# A minibinder on the strand edges of a peptidase A2 domain

The surface this binder covers belongs to a bacterial peptidase A2 domain-containing protein and is built mostly of beta strands. Two stretches of its backbone are open to hydrogen bonding, with nonpolar side chains between them and charged ones nearby. The binder is a 66-residue minibinder. Every structure and binding outcome here is a computed prediction, and none comes from an experiment.

Target sequence: MSKYDVNNFYIPAPITHVTLTNDKTGVMWSNVPVLIDTGSDVTLIPSKVIERLQLAIDNTTQYELTGFDEKTSLAHFVNLTLIFEGYTFRGQFLLVDQDMGILGRNVLNRLKLTFDGPNLQWFVAK

Starting binder: MIEVKPATSEDGEKYYYISIFDEDPDEPGRAYPYEVEEGMTQEDALEEFLEERGDEVDEEYEVVFH

Folding the sequences together gives this model.
Amino acid sequence: MSKYDVNNFYIPAPITHVTLTNDKTGVMWSNVPVLIDTGSDVTLIPSKVIERLQLAIDNTTQYELTGFDEKTSLAHFVNLTLIFEGYTFRGQFLLVDQDMGILGRNVLNRLKLTFDGPNLQWFVAK
Amino acid sequence: MIEVKPATSEDGEKYYYISIFDEDPDEPGRAYPYEVEEGMTQEDALEEFLEERGDEVDEEYEVVFH
């Protein structure tokens, strides 16, 4: 069972942490904060992890991100392995210039997640 | 398939990550960390994994060491 973040959001949110690894070097960074967000198609990784993971950015393809507030930004790809709740997801992930990332449906749709709002808890069902 | 991969954390701690993947590509893989201790090889980590979780893999498995 994992708890919602009750301190940093006006309405508590399911914030978690993932491990990111560079498959070529074996360097990893644990405790990367992300919001579990079923409203997002894609998973976004804080861009500050690029230096720490020694990642190569794919500058040939950009993705336009549109927030609910209608603001847009451009995002680049990185290839890495993401570990969430013991599950591993290898592939392309987008970068965002924010301190916290977004765990989107390209990850969430492969898992059985339960959100227990009254208890401010969530978990991955087996 | 089983992959055994060395990894180094942000704090410099060494691990062997053992990942198992289903034949169904829609099923996500599972990853199991094994902290590297003195003299411990990738094969040692795999042996420990199989002792603890051998029922989670098919009887005929492929292993890739990285």

At the outset, Thr8 in the binder's first strand and Glu10 just beyond it pair with the target's backbone at Gly26 and Met28. In the binder's third strand, Gly29 and Ala31 pair with target Thr88 and Gly86. Between them, the second strand lays Tyr15 and Tyr17 against target Met28. Binder Glu3 and Lys5 form salt bridges with target Arg90 and Asp23, respectively.

Each mutant is made from the working design, the best binder so far, and compared with it. Substitutions are always in the binder, and target residues are labelled as such.

## The third strand and the loop before it

Pro25 to Ile with Arg30 to Tyr is predicted to reduce affinity. In the working design, the Pro25 backbone hydrogen-bonds to target Arg110, while Arg30 bonds to the backbone of target Gly86 and leans on target Tyr87. The mutant cannot be placed reliably on the target. Losing proline's rigidity or arginine's hydrogen bond could be responsible, and neither substitution is kept.

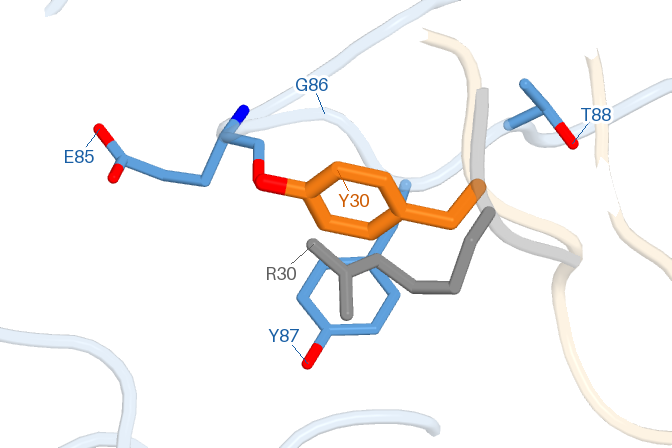
Arg30 to Tyr, with the old side chain in gray, the new one in orange, and target Glu85, Gly86, Tyr87 and Thr88 in blue. Only one of the repeated predictions is pictured each time, with dashes for its possible hydrogen bonds; a bond that most other predictions lack is treated as absent in the text.

Ala31 to His gives a far worse predicted binder. Ala31 pairs with the backbone of target Gly86, whereas the mutant has no dependable binding geometry. Histidine offers the same backbone groups, so its larger side chain may be hard to accommodate in this particular sequence. The starting binder remains the working design.

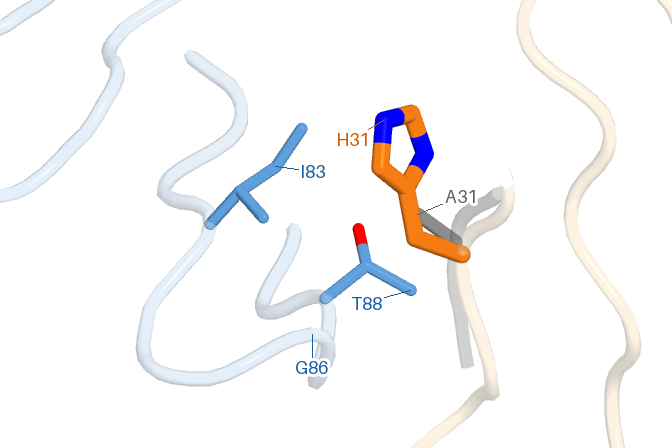
Ala31 to His, superimposed on the working design's pose, beside target Ile83, Gly86 and Thr88.

## The first and second strands

Thr8 to His with Tyr17 to Trp is expected to weaken the complex greatly. Thr8 pairs with the backbone of target Gly26 and Met28, and Tyr17 rests against target Met28 and Ile83. Where the mutant sits is uncertain. Threonine's branched side chain favors a strand, and tryptophan may be too bulky here, so either change could be at fault. Both are dropped.

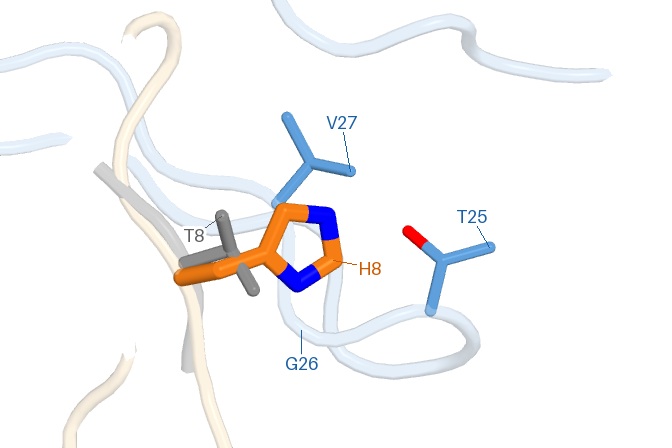
Thr8 to His beside target Thr25, Gly26 and Val27.

With Lys5 to Arg and Tyr17 to Phe, predicted binding improves. Arg5 retains the salt bridge to target Asp23, and now also lies against that residue and hydrogen-bonds to its backbone, although it remains near the positive charge of target Arg90. Phe17 keeps the contacts with target Met28 and Ile83 while shedding a hydroxyl. Arginine's extra hydrogen bond donors and a less polar ring among nonpolar neighbors are both plausible benefits. The pair enters the working design.

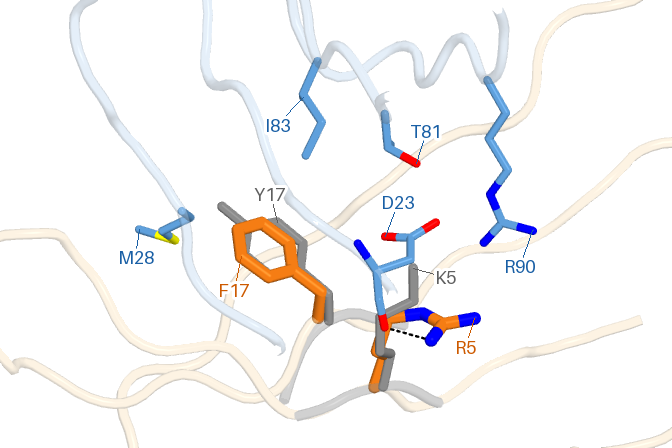
Lys5 to Arg and Tyr17 to Phe, with target Asp23, Met28, Ile83 and Arg90.

Ala7 to Met tightens the modelled grip on the target. Alanine only grazes target Gly26 and Met28, but methionine settles against target Thr21, Asp23 and Gly26. Its long, flexible side chain probably covers surface that a methyl group cannot reach. Met7 is carried forward.

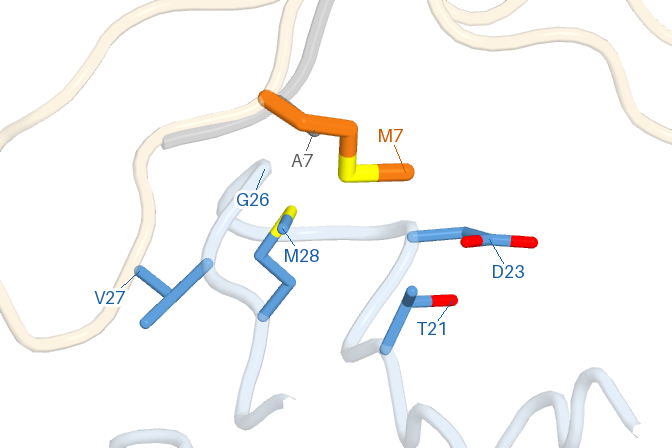
Ala7 to Met among target Thr21, Asp23, Gly26 and Met28.

## Along the target from Ile83 to Arg90

Ala31 to His, made in the current working design, is predicted to enhance affinity. Histidine preserves alanine's backbone pairing with target Gly86 and its contact with target Ile83, and adds packing against that glycine. Elsewhere, Glu10 and Arg30 lose their hydrogen bonds to the backbone of target Met28 and Gly86, respectively. His31 is kept.

This same substitution fares far worse in the starting binder, so its effect depends on the changes at positions 5, 7 and 17. Positions 17 and 31 both touch target Ile83, and removing the tyrosine hydroxyl may make room for histidine, though no mutant isolates that link.

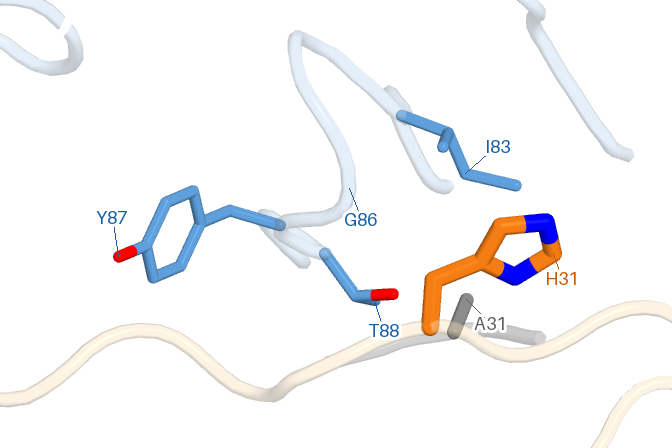
Ala31 to His beside target Ile83, Gly86, Tyr87 and Thr88.

Gly29 to Ile with Arg30 to Tyr makes a far worse binder in the prediction. Gly29 pairs with the backbone of target Thr88, and Arg30 lies against target Tyr87; the mutant yields no trustworthy arrangement to compare. A branched side chain in place of glycine may obstruct strand pairing. However, both mutants carrying Tyr30 lose ground, so isoleucine cannot be singled out. Neither change is retained.

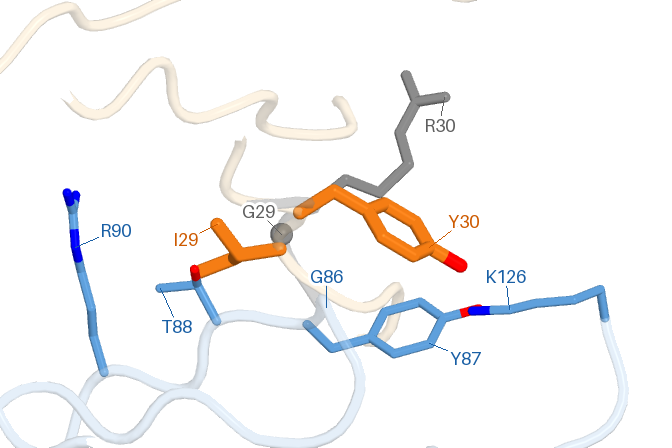
Gly29 to Ile and Arg30 to Tyr, superimposed on the working design's pose, with target Gly86, Tyr87, Thr88 and Arg90.

Phe21 to Glu is expected to weaken the complex severely. The ring's contact with target Arg90 gives way to a salt bridge, but Glu3 loses its own bridge to that arginine. Arg5 also loses its bond to the backbone of target Asp23, and His31 shifts its packing from target Gly86 to Thr88, while Glu10 regains its pairing with target Met28. The likely lesson is that trading one salt bridge for another does not repay the loss of an aromatic surface. Phe21 stays.

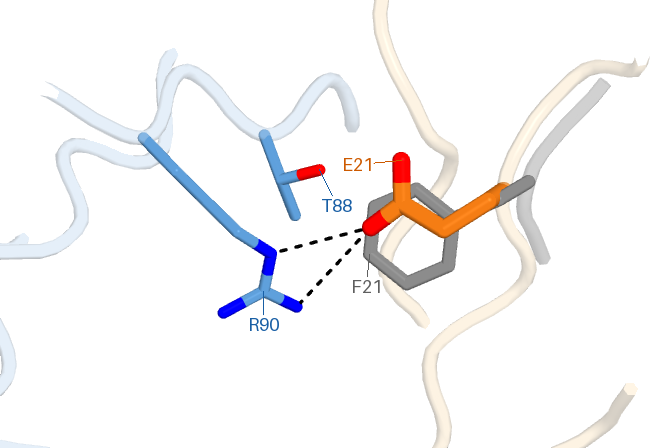
Phe21 to Glu beside target Thr88 and Arg90.

## Across the binder's sheet

With Arg5 to Tyr and Met7 to Ala, computed binding deteriorates. Tyrosine gives up arginine's salt bridge and hydrogen bond to target Asp23 and only skims the surface, while alanine lacks methionine's reach to target Thr21. Phe21 gains contact with target Thr88, and Asp26 loses its bond to target Arg110. Removing a positive charge near target Arg90 apparently does not offset these losses. The working design is unchanged.

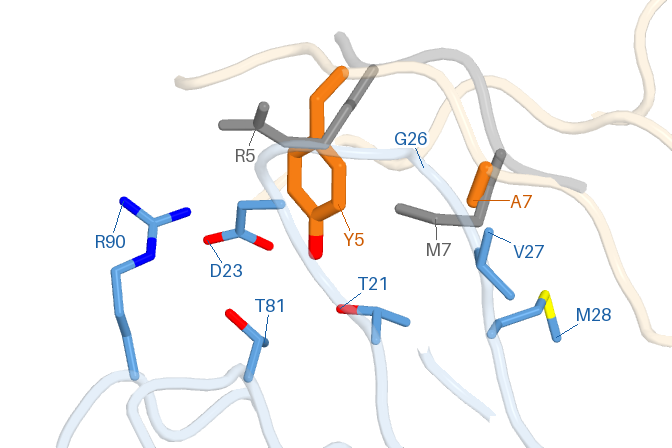
Arg5 to Tyr and Met7 to Ala, with target Thr21, Asp23, Gly26, Met28 and Arg90.

His31 to Val leaves the predicted grip about as tight as before. Valine likewise touches target Ile83 and Gly86 and maintains the backbone pairing. Elsewhere, Glu10 exchanges a hydrogen bond to target Ser30 for pairing with target Met28, and Phe21 picks up target Thr88. The imidazole ring therefore seems dispensable, but with no clear gain from valine, His31 remains.

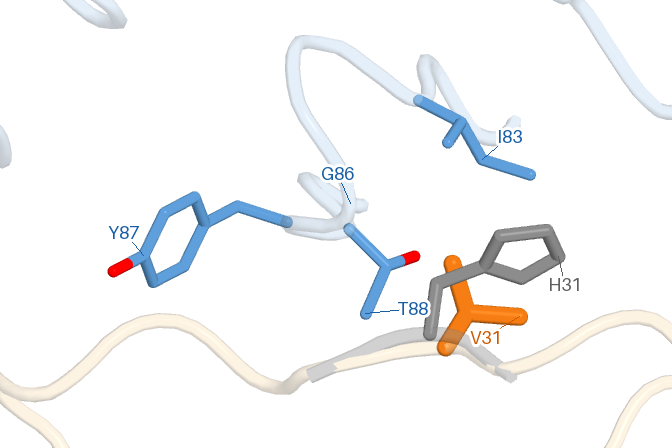
His31 to Val beside target Ile83, Gly86, Tyr87 and Thr88.

Glu10 to Phe with Phe21 to Tyr lowers the modelled affinity. Phe10 keeps contact with target Trp29, reaches target Arg52 and pairs with target Met28, but forfeits glutamate's hydrogen bonds to target Ser30. Tyr21 stays against target Arg90 and adds a hydrogen bond to it. The cost may lie in the lost polar contacts or in stripping water from the new hydroxyl. Both substitutions are set aside.

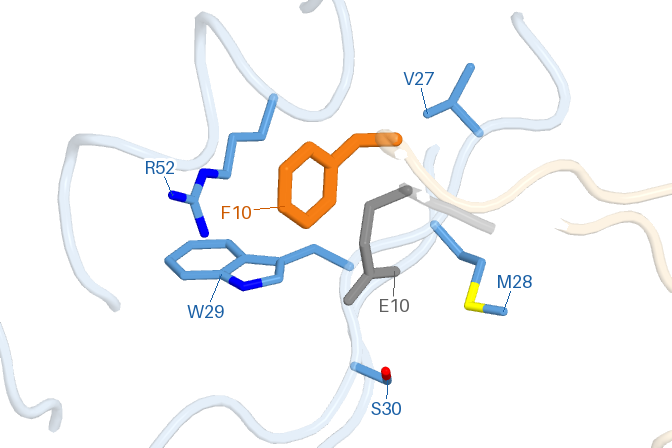
Glu10 to Phe near target Met28, Trp29, Ser30 and Arg52.

Ser9 to Asp with Ser19 to Thr gives a better predicted binder. Asp9 touches target Met28 as serine does. Thr19 rests against target Thr88, which Ser19 hardly reaches, and that target residue also gains a hydrogen bond from the Gly29 backbone and contact with His31. Threonine's extra methyl group and preference for strands may firm up this region, although Asp9 could contribute too. Both join the working design.

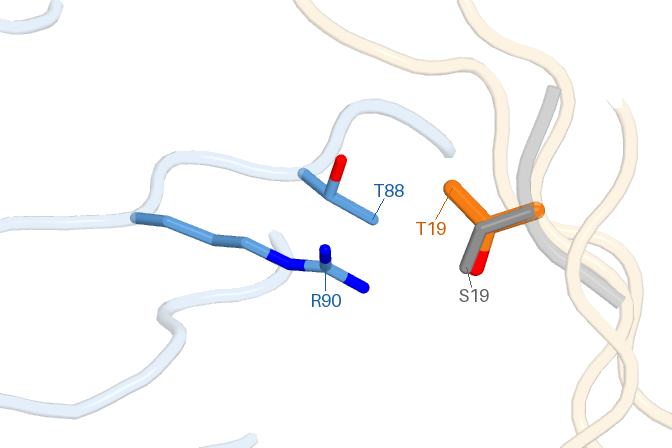
Ser19 to Thr beside target Thr88 and Arg90.

## The loop, the first strand and their surroundings

Asp26 to Thr is expected to leave the complex essentially unchanged. Either residue hydrogen-bonds to target Arg110 through its backbone, which probably explains why the negative charge can go at little cost. The working design keeps Asp26.

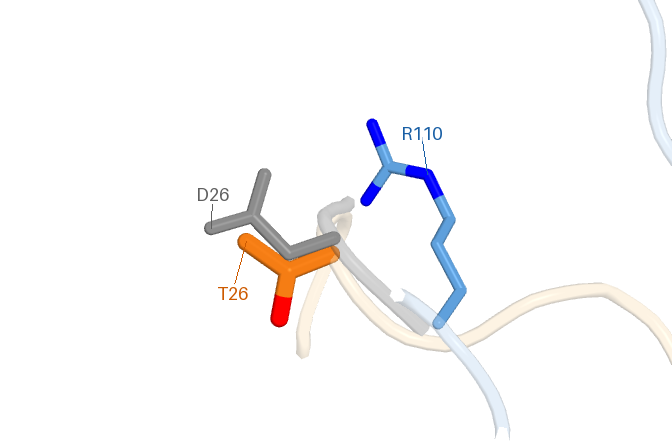
Asp26 to Thr beside target Arg110.

With Asp26 to Thr and Glu48 to Ile together, predicted binding stays about the same. The backbone bond to target Arg110 again survives, and position 48, in the binder's helix, has no lasting contact with the target as either residue. The pair is not adopted.

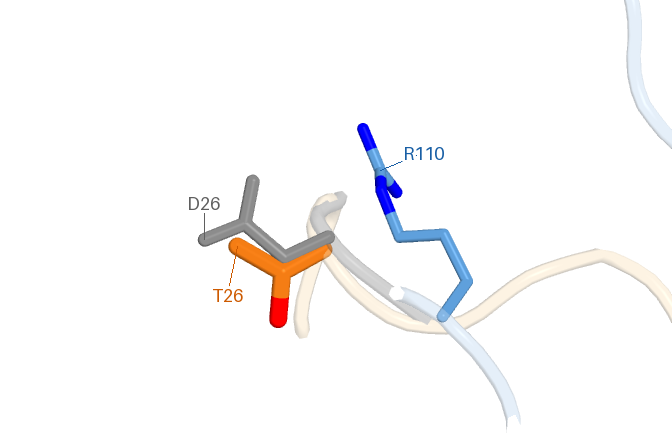
The Asp26 to Thr substitution, shown with target Arg110.

Met7 to Ala loosens the computed grip. Contact with target Thr21, Asp23 and Gly26 shrinks to a light brush with target Gly26 and Met28. Arg5 also loses its salt bridge to target Asp23, while Thr19 and Phe21 come away from target Thr88 and Arg90. Methionine thus appears to help seat the wider sheet, and it stays.

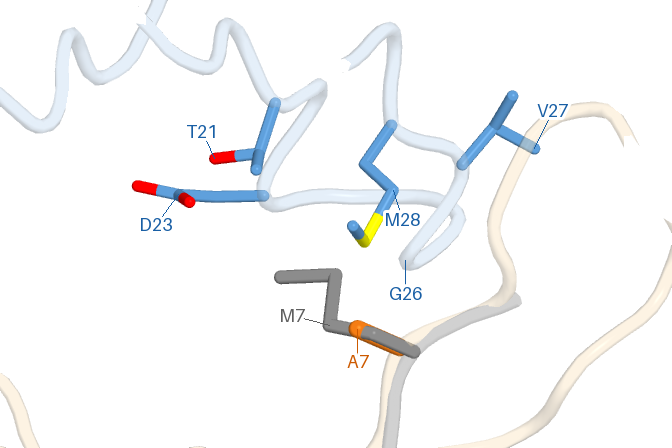
Met7 to Ala among target Thr21, Asp23, Gly26 and Met28.

Pro33 to Glu with Glu35 to Pro is predicted to be roughly neutral for affinity. Both positions lie farther along the third strand, and neither engages the target consistently before or after. Target Thr88 loses its additional hydrogen bond from Gly29 and its contact with His31, suggesting that these interactions matter little. The working design stands.

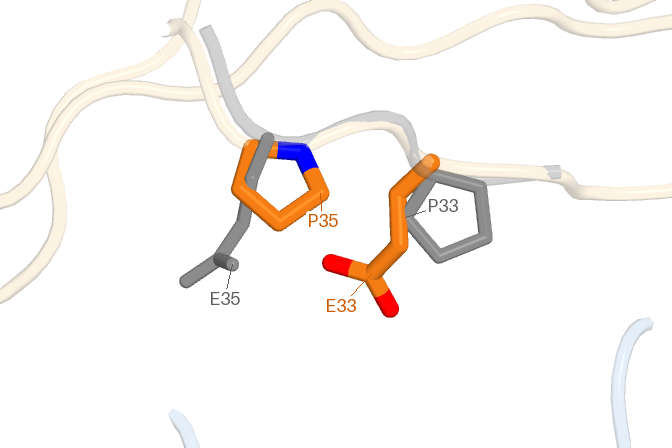
Pro33 to Glu and Glu35 to Pro, with no target residue near enough to draw.

## The interface as a whole

The best design overall carries Lys5 to Arg, Ala7 to Met, Ser9 to Asp, Tyr17 to Phe, Ser19 to Thr and Ala31 to His. It is predicted to bind far better than the starting binder, and its interface is modelled with confidence.

Final binder: MIEVRPMTDEDGEKYYFITIFDEDPDEPGRHYPYEVEEGMTQEDALEEFLEERGDEVDEEYEVVFH

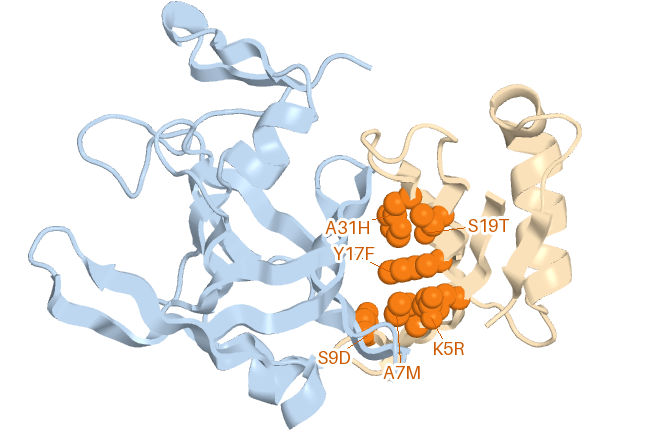
The final complex, with the target in pale blue, the binder in pale orange, and side chains that differ from the start as orange spheres.

The predictions favor a binder that pairs with the target's backbone on both sides of its sheet: Thr8 with target Gly26 and Met28, and Gly29 and residue 31 with target Thr88 and Gly86. The clearest side-chain preferences are a long nonpolar methionine at position 7, reaching target Thr21, and phenylalanine over glutamate at position 21, against target Arg90. Position 31 accepts histidine or valine once Arg5, Met7 and Phe17 are present.

Paired substitutions give less direct support to arginine at position 5 facing target Asp23, phenylalanine at 17 over target Met28 and Ile83, aspartate at 9 together with threonine at 19, and glutamate at 10 bonding to target Ser30. Positions 26, 33, 35 and 48 tolerate the changes tried. The predictions argue against the tested combinations that put bulky replacements at positions 8, 17, 29 and 30, against trimming position 7 to alanine, and against giving up the ring at position 21 for a salt bridge to an arginine that already has a partner.